Client: My target is zebrafish AFG2-interacting ribosome maturation factor (airim): MPGSALLSLQQELRRGFEALKAAKDTFDGGHAECQELVSSLGNLAPQLKALKQVQISETPLSGFPCLQQRLHYKLSLAVDALLAKLAEKMAALQKVWDAFAQQVFTVVQLYEKNTDALDISVCVSRSAVCPSVSDMLEWLQDADRYYRLQLMQSRLLLQTLTPTDLTSMETAPNRWRSVRSARQEERIADALCQVSIFLETE

The starting nanobody, numbered sequentially along its chain, is: QVQLQESGGGLVQAGGSLRLSCAASGRTFSRYYMGWYRQAPGKEREFVATTSMSGSNYYADSVKGRFTISRDNAKNTVYLQMNSLKPEDTAVYYCAAGSTPGDYFEYYSSGSYDYWGQGTQVTVSS

Co-folded model of the target and the binder:
Amino acid sequence: MPGSALLSLQQELRRGFEALKAAKDTFDGGHAECQELVSSLGNLAPQLKALKQVQISETPLSGFPCLQQRLHYKLSLAVDALLAKLAEKMAALQKVWDAFAQQVFTVVQLYEKNTDALDISVCVSRSAVCPSVSDMLEWLQDADRYYRLQLMQSRLLLQTLTPTDLTSMETAPNRWRSVRSARQEERIADALCQVSIFLETE
Amino acid sequence: QVQLQESGGGLVQAGGSLRLSCAASGRTFSRYYMGWYRQAPGKEREFVATTSMSGSNYYADSVKGRFTISRDNAKNTVYLQMNSLKPEDTAVYYCAAGSTPGDYFEYYSSGSYDYWGQGTQVTVSS
């Protein structure tokens, strides 16, 4: 019974880390695409600012009374298109995280159901290439928490973006970048490195 | 498939105020430009106001400073606050929704809006 429970848990841990590996690749790429879109929003802010400072009545275009409003509309249309693309990307990232989170839930649930059959000291010490069950569970849960927090913070940031608040648009590229934690992503990469031989063995 | 329902119309004296509401069905409300148009008897339907997906507001010259459009994406509702009403504001007011802007979307053009409400009467007496 103990050997069977451990083998089942190790197989679920492999599935969990394979899911993490795939999710990380997709999430990093998707976040980089979003960074480019947010940078484009930041580039539109100076154009909107310049438009607000122009005195149409002092130009040859003074005979066109809706011109400033129509020019503002055209720039706002570009903002709306970028925000729509960002919403699409965020929905895709959410789906990636939901799938990974389900794998983490499955592994943790299996562990909890078999705690009586598992001796943690047996799991930990046998091989330089097989991390402890306890460490692997912790690493999966930490990665799940990190992506959940990152998605939440990214959504909150996007909710503040509007062409009526030019400061929010100008600062958005730096704020988007700061949602990521180099320290936490390094820890996730380290965990994936430490399980690499475990994933390649049976 | 959006259904729009206006409310809040009625009779008011010149100088008075009214607030129109337009409730939209569906979860795609946040992806629409929402607008108000009006049509007085014997006249063409005219643009009043529109609000973009991100909350930028645009007005006809005849109502600037007196009317305010707003939207509440959580409630799928757009509002038109009408202050300092004049008899020439008397009309049937229509709520309209236009889908994601393209190259030919013009916020002031009724042809850019795909969905329309049934209208609500606003009458301003002198």

Where does it sit?

Consultant: On a mostly helical patch of the target, including Q69, R70, Y73, K74, S76, L77 and D80, with loop residue P163 alongside. The structures and binding outcomes discussed here are all computed, not measured. Each candidate is built on the template, the best design so far, and compared with it.

Client: What does S54->I do in the binder's CDR2?

Consultant: It is predicted to weaken binding. S54 hydrogen-bonds to target D80 through both side chain and backbone, makes a backbone bond to T162 and rests against P163. Isoleucine yields no reliable pose, perhaps because it lacks the hydroxyl and needs more room.

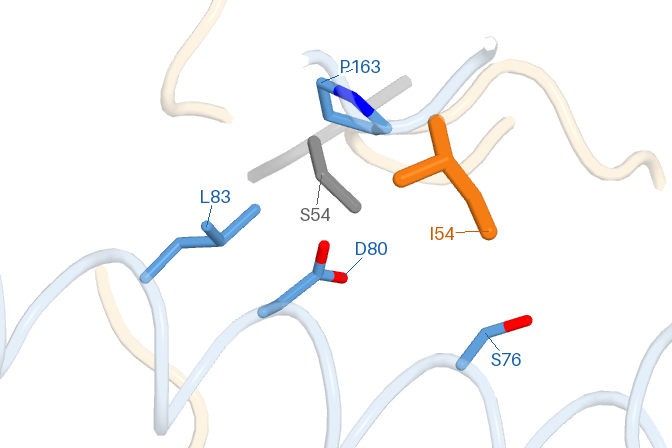
S54->I beside target S76, D80, L83 and P163, with the old side chain gray, the new one orange and target residues blue. Each close-up shows one of several predicted models, with close polar atoms joined by dashes; the discussion ignores those that don't recur across predictions.

Client: And Y107->L with Y108->K, in CDR3?

Consultant: That candidate comes out behind in the prediction. Binder Y107 lies against target Q69 and Y73 and hydrogen-bonds to Q69, while binder Y108 touches and hydrogen-bonds to target R70. Without them, the nanobody's placement is uncertain. Losing the rings may matter, but the two effects cannot be separated.

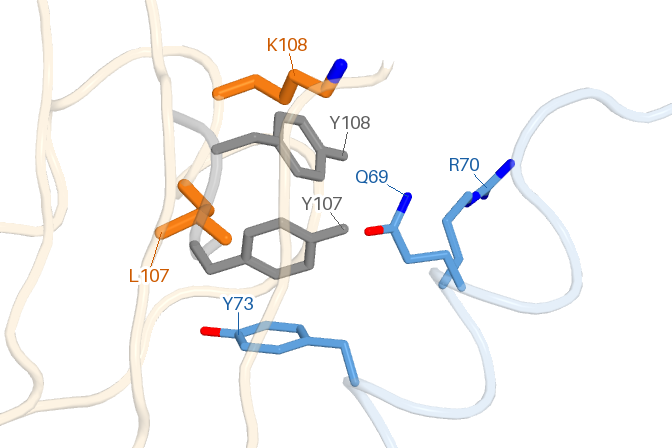
Y107->L and Y108->K near target Q69, R70 and Y73.

Client: What about T51->I and N57->T in CDR2, together with Y107->F?

Consultant: This is predicted to bind slightly more tightly and becomes the template. Positions 51 and 57, previously without steady contacts, now graze target Y73. Lacking the hydroxyl, F107 gives up the bond to target Q69 and lies against R70 and Y73. The pose shifts: binder T50 and S52 gain hydrogen bonds to target Y73, while binder Y33 loses its contacts with Y73 and D80. No single substitution can take the credit.

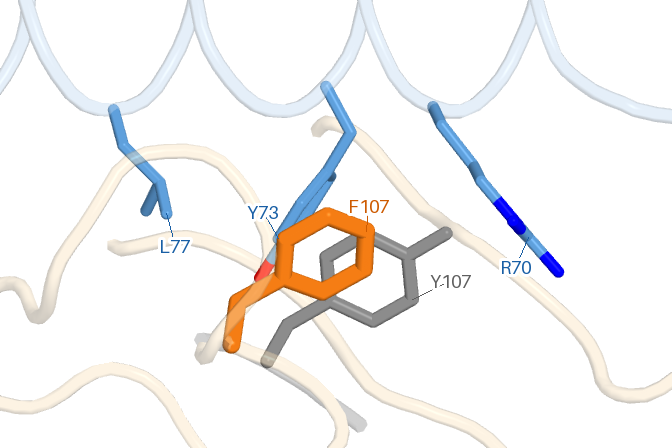
Y107->F near target R70, Y73 and L77, with the old binder overlaid on the new pose.

Client: How does D103->Q in CDR3 fare?

Consultant: Predicted binding is about level, so D103 stays. Neither residue touches the target steadily. Elsewhere, binder M53 trades a backbone bond to target D80 for packing against L77 and A81, and binder P101 also meets L77.

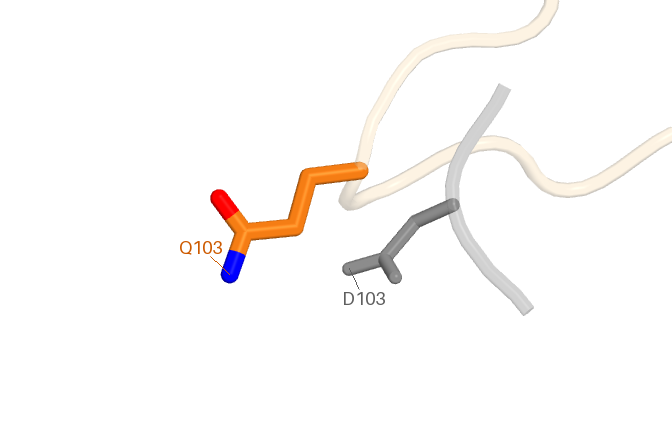
D103->Q, with the old binder overlaid on the new pose.

Client: What happens with F107->K?

Consultant: The candidate is predicted to bind more weakly. The phenylalanine rests on target R70 and Y73, whereas lysine gives no dependable pose. A flexible, positive side chain is probably a poor stand-in for a ring beside an arginine.

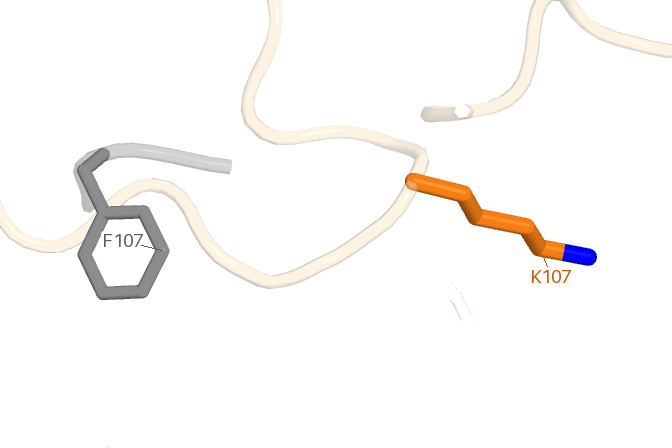
F107->K, with the earlier binder superimposed on the new pose.

Client: And F107->R?

Consultant: It comes out far behind in the prediction, so F107 stays. No trustworthy pose emerges to show new contacts. Arginine has a flat end, but its charge may likewise be unwelcome beside target R70.

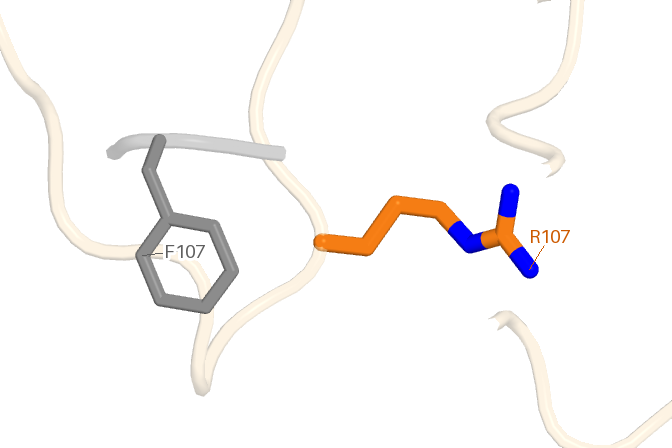
F107->R, with the old binder aligned to the new pose.

Client: What does D103->E do?

Consultant: It is predicted to strengthen binding and joins the template. Like aspartate, glutamate makes no steady target contact here. Binder M53 and P101 rearrange just as they do with glutamine, which brings no gain, so the contacts don't explain this result.

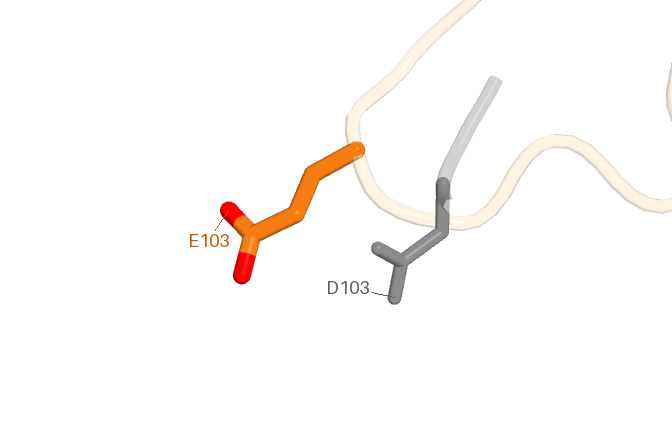
D103->E, with the earlier binder overlaid on the new pose.

Client: How about T57->W with F105->A?

Consultant: Together they are predicted to weaken binding. W57 reaches target Q69, where threonine only brushes Y73. In CDR3, though, F105 covers target Y73, K74 and L77 and makes a backbone bond to K74, while alanine scarcely reaches K74. Losing that broad surface is a plausible cause, although neither substitution appears alone.

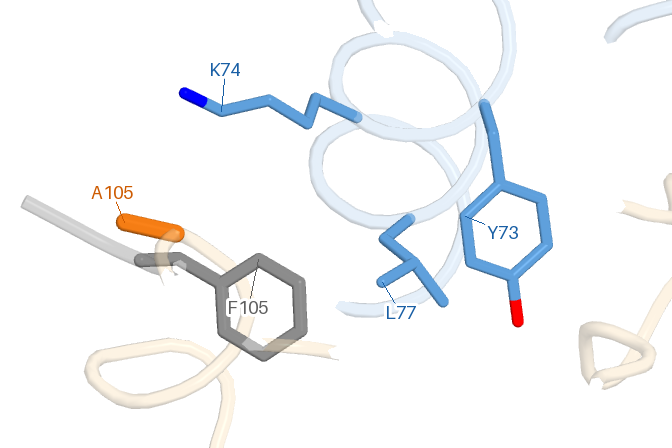
F105->A beside target Y73, K74 and L77.

Client: And M53->K in CDR2?

Consultant: That is predicted to bind far more weakly. Methionine nestles against target L77, D80 and A81; lysine makes only a backbone hydrogen bond to D80. The pose moves, costing binder R31 its salt bridge to target E88 and binder T50 its bond to target Y73. This partly hydrophobic spot may tolerate a charged tip poorly.

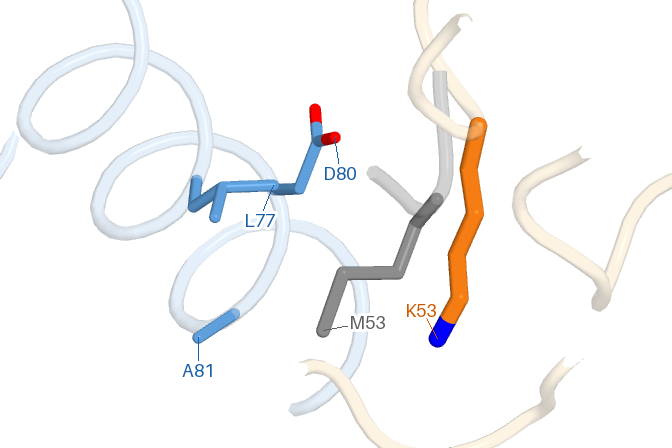
M53->K beside target L77, D80 and A81.

Client: What about M53->W, with G102->E in CDR3?

Consultant: The pair comes out ahead in the prediction, giving a new template. Glycine has no steady contact, but E102 makes a backbone bond to target K74 and lies along L77 and A78. W53, like lysine, exchanges methionine's packing for a backbone bond to target D80, so that exchange alone is unlikely to explain lysine's result. Binder R31 loses its salt bridge but settles against target D80 and L83. Either substitution, or both, could supply the gain.

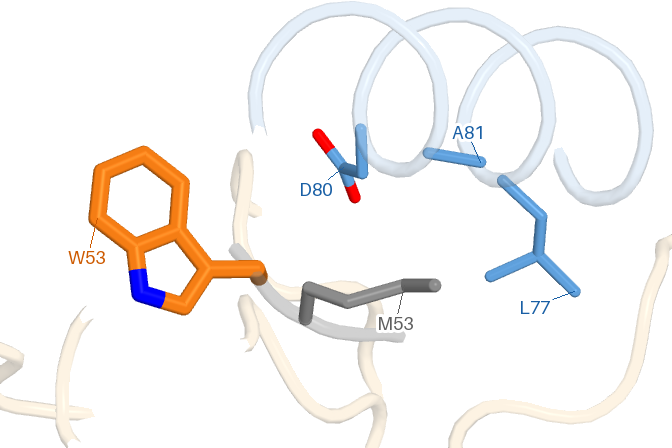
M53->W beside target L77, D80 and A81.

Client: How does E102->V compare?

Consultant: It is predicted to weaken binding greatly. Valine keeps none of glutamate's contacts with target K74, L77 and A78, and binder Y58 and K64 lose hydrogen bonds to target R70 and Q69. A short, branched side chain may lack the reach or alter the loop's shape.

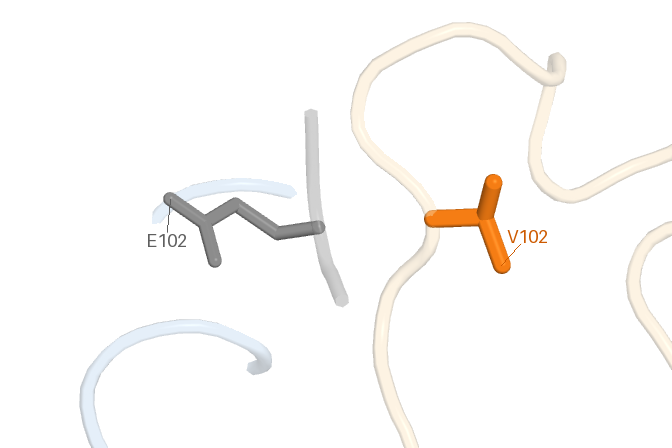
E102->V, with the old binder superimposed on the new pose.

Client: And S54->H with F107->E?

Consultant: This candidate is predicted to bind much more weakly, and its pose is unresolved. It removes both the hydroxyl that bonds to target D80 and the ring lying on target R70 and Y73. Either loss could contribute.

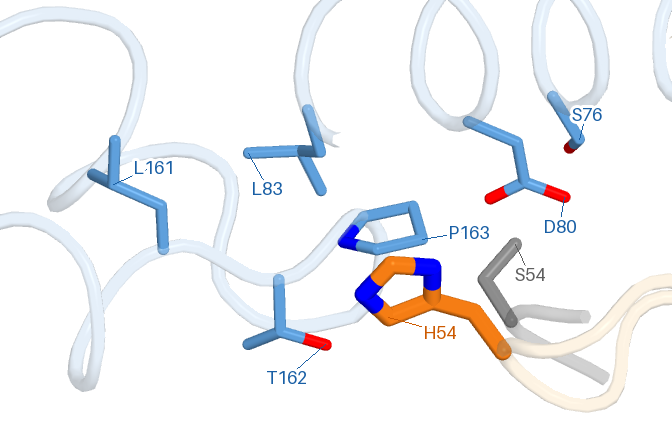
S54->H among target S76, D80, L83, T162 and P163.

Client: What of T57->V with F107->D?

Consultant: The prediction puts it far behind. Valine grazes target Y73 as threonine does, but aspartate loses the ring's contacts with R70 and Y73. The pose shifts, and binder R31 leaves target D80, L83 and A84. Position 107 is the likelier cause, given the other charged residues there.

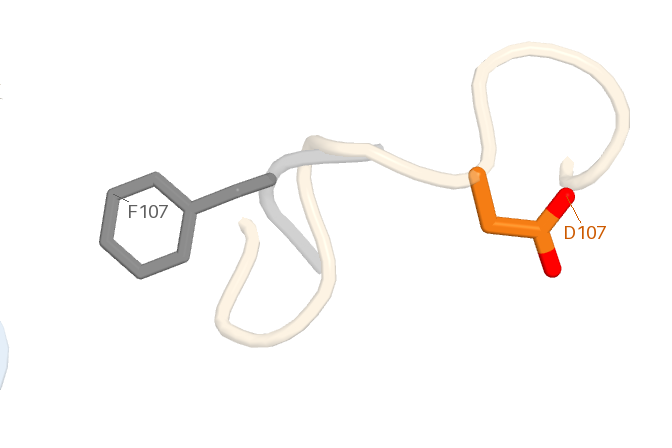
F107->D, with the old binder overlaid on the new pose.

Client: And F29->K in CDR1?

Consultant: It comes out slightly ahead in the prediction and is kept. Phenylalanine leans on target E88, while lysine only skims it. A positive charge may suit that acidic neighbor, though no salt bridge appears.

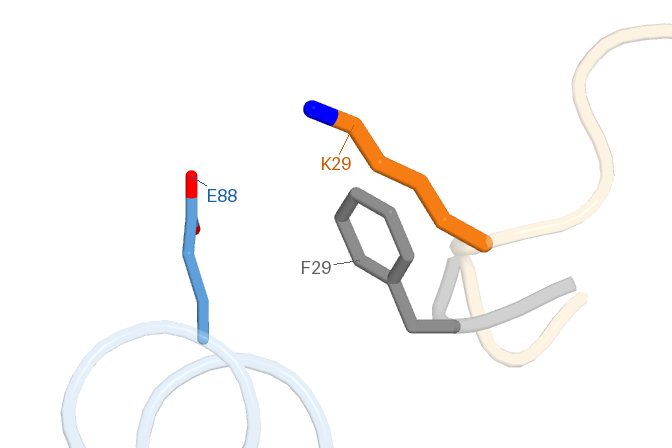
F29->K near target E88, with the old binder overlaid on the new pose.

Client: Which design ranks highest overall?

Consultant: The one carrying F29->K, T51->I, M53->W, N57->T, G102->E, D103->E and Y107->F: QVQLQESGGGLVQAGGSLRLSCAASGRTKSRYYMGWYRQAPGKEREFVATISWSGSTYYADSVKGRFTISRDNAKNTVYLQMNSLKPEDTAVYYCAAGSTPEEYFEFYSSGSYDYWGQGTQVTVSS

It is predicted to bind far more tightly than the start, with moderate confidence in the modelled interface.

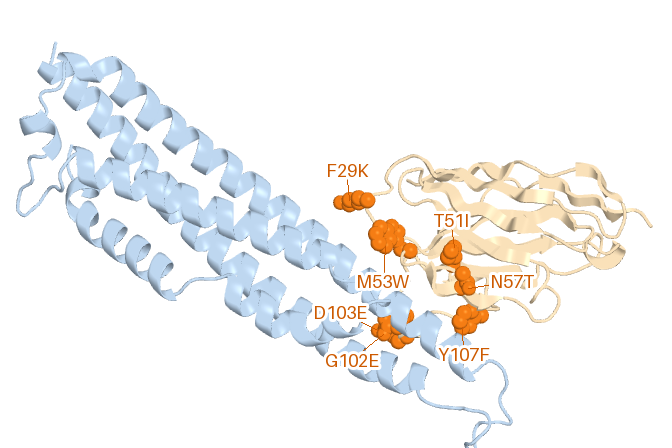
The final complex, with the target pale blue, the binder pale orange and side chains that differ from the start as orange spheres.

Client: So what does this target want from a binder?

Consultant: The predictions favor aromatic rings at binder 105 and 107, covering target R70, Y73, K74 and L77. They also favor small hydroxyl-bearing residues in CDR2: T50 bonds to target Y73, S52 and S56 to target S76, and S54 to target D80. Binder Y58 and R31 flank these, near target Q69 and L83 respectively.

Glutamate is preferred at binder 102, beside target K74 and A78, and at 103 for reasons unclear. Position 53 accommodates methionine or, alongside E102, tryptophan. The predictions argue against charge at 107, lysine at 53 and valine at 102, and, less certainly, against bulk at 54 or trimming the ring at 105.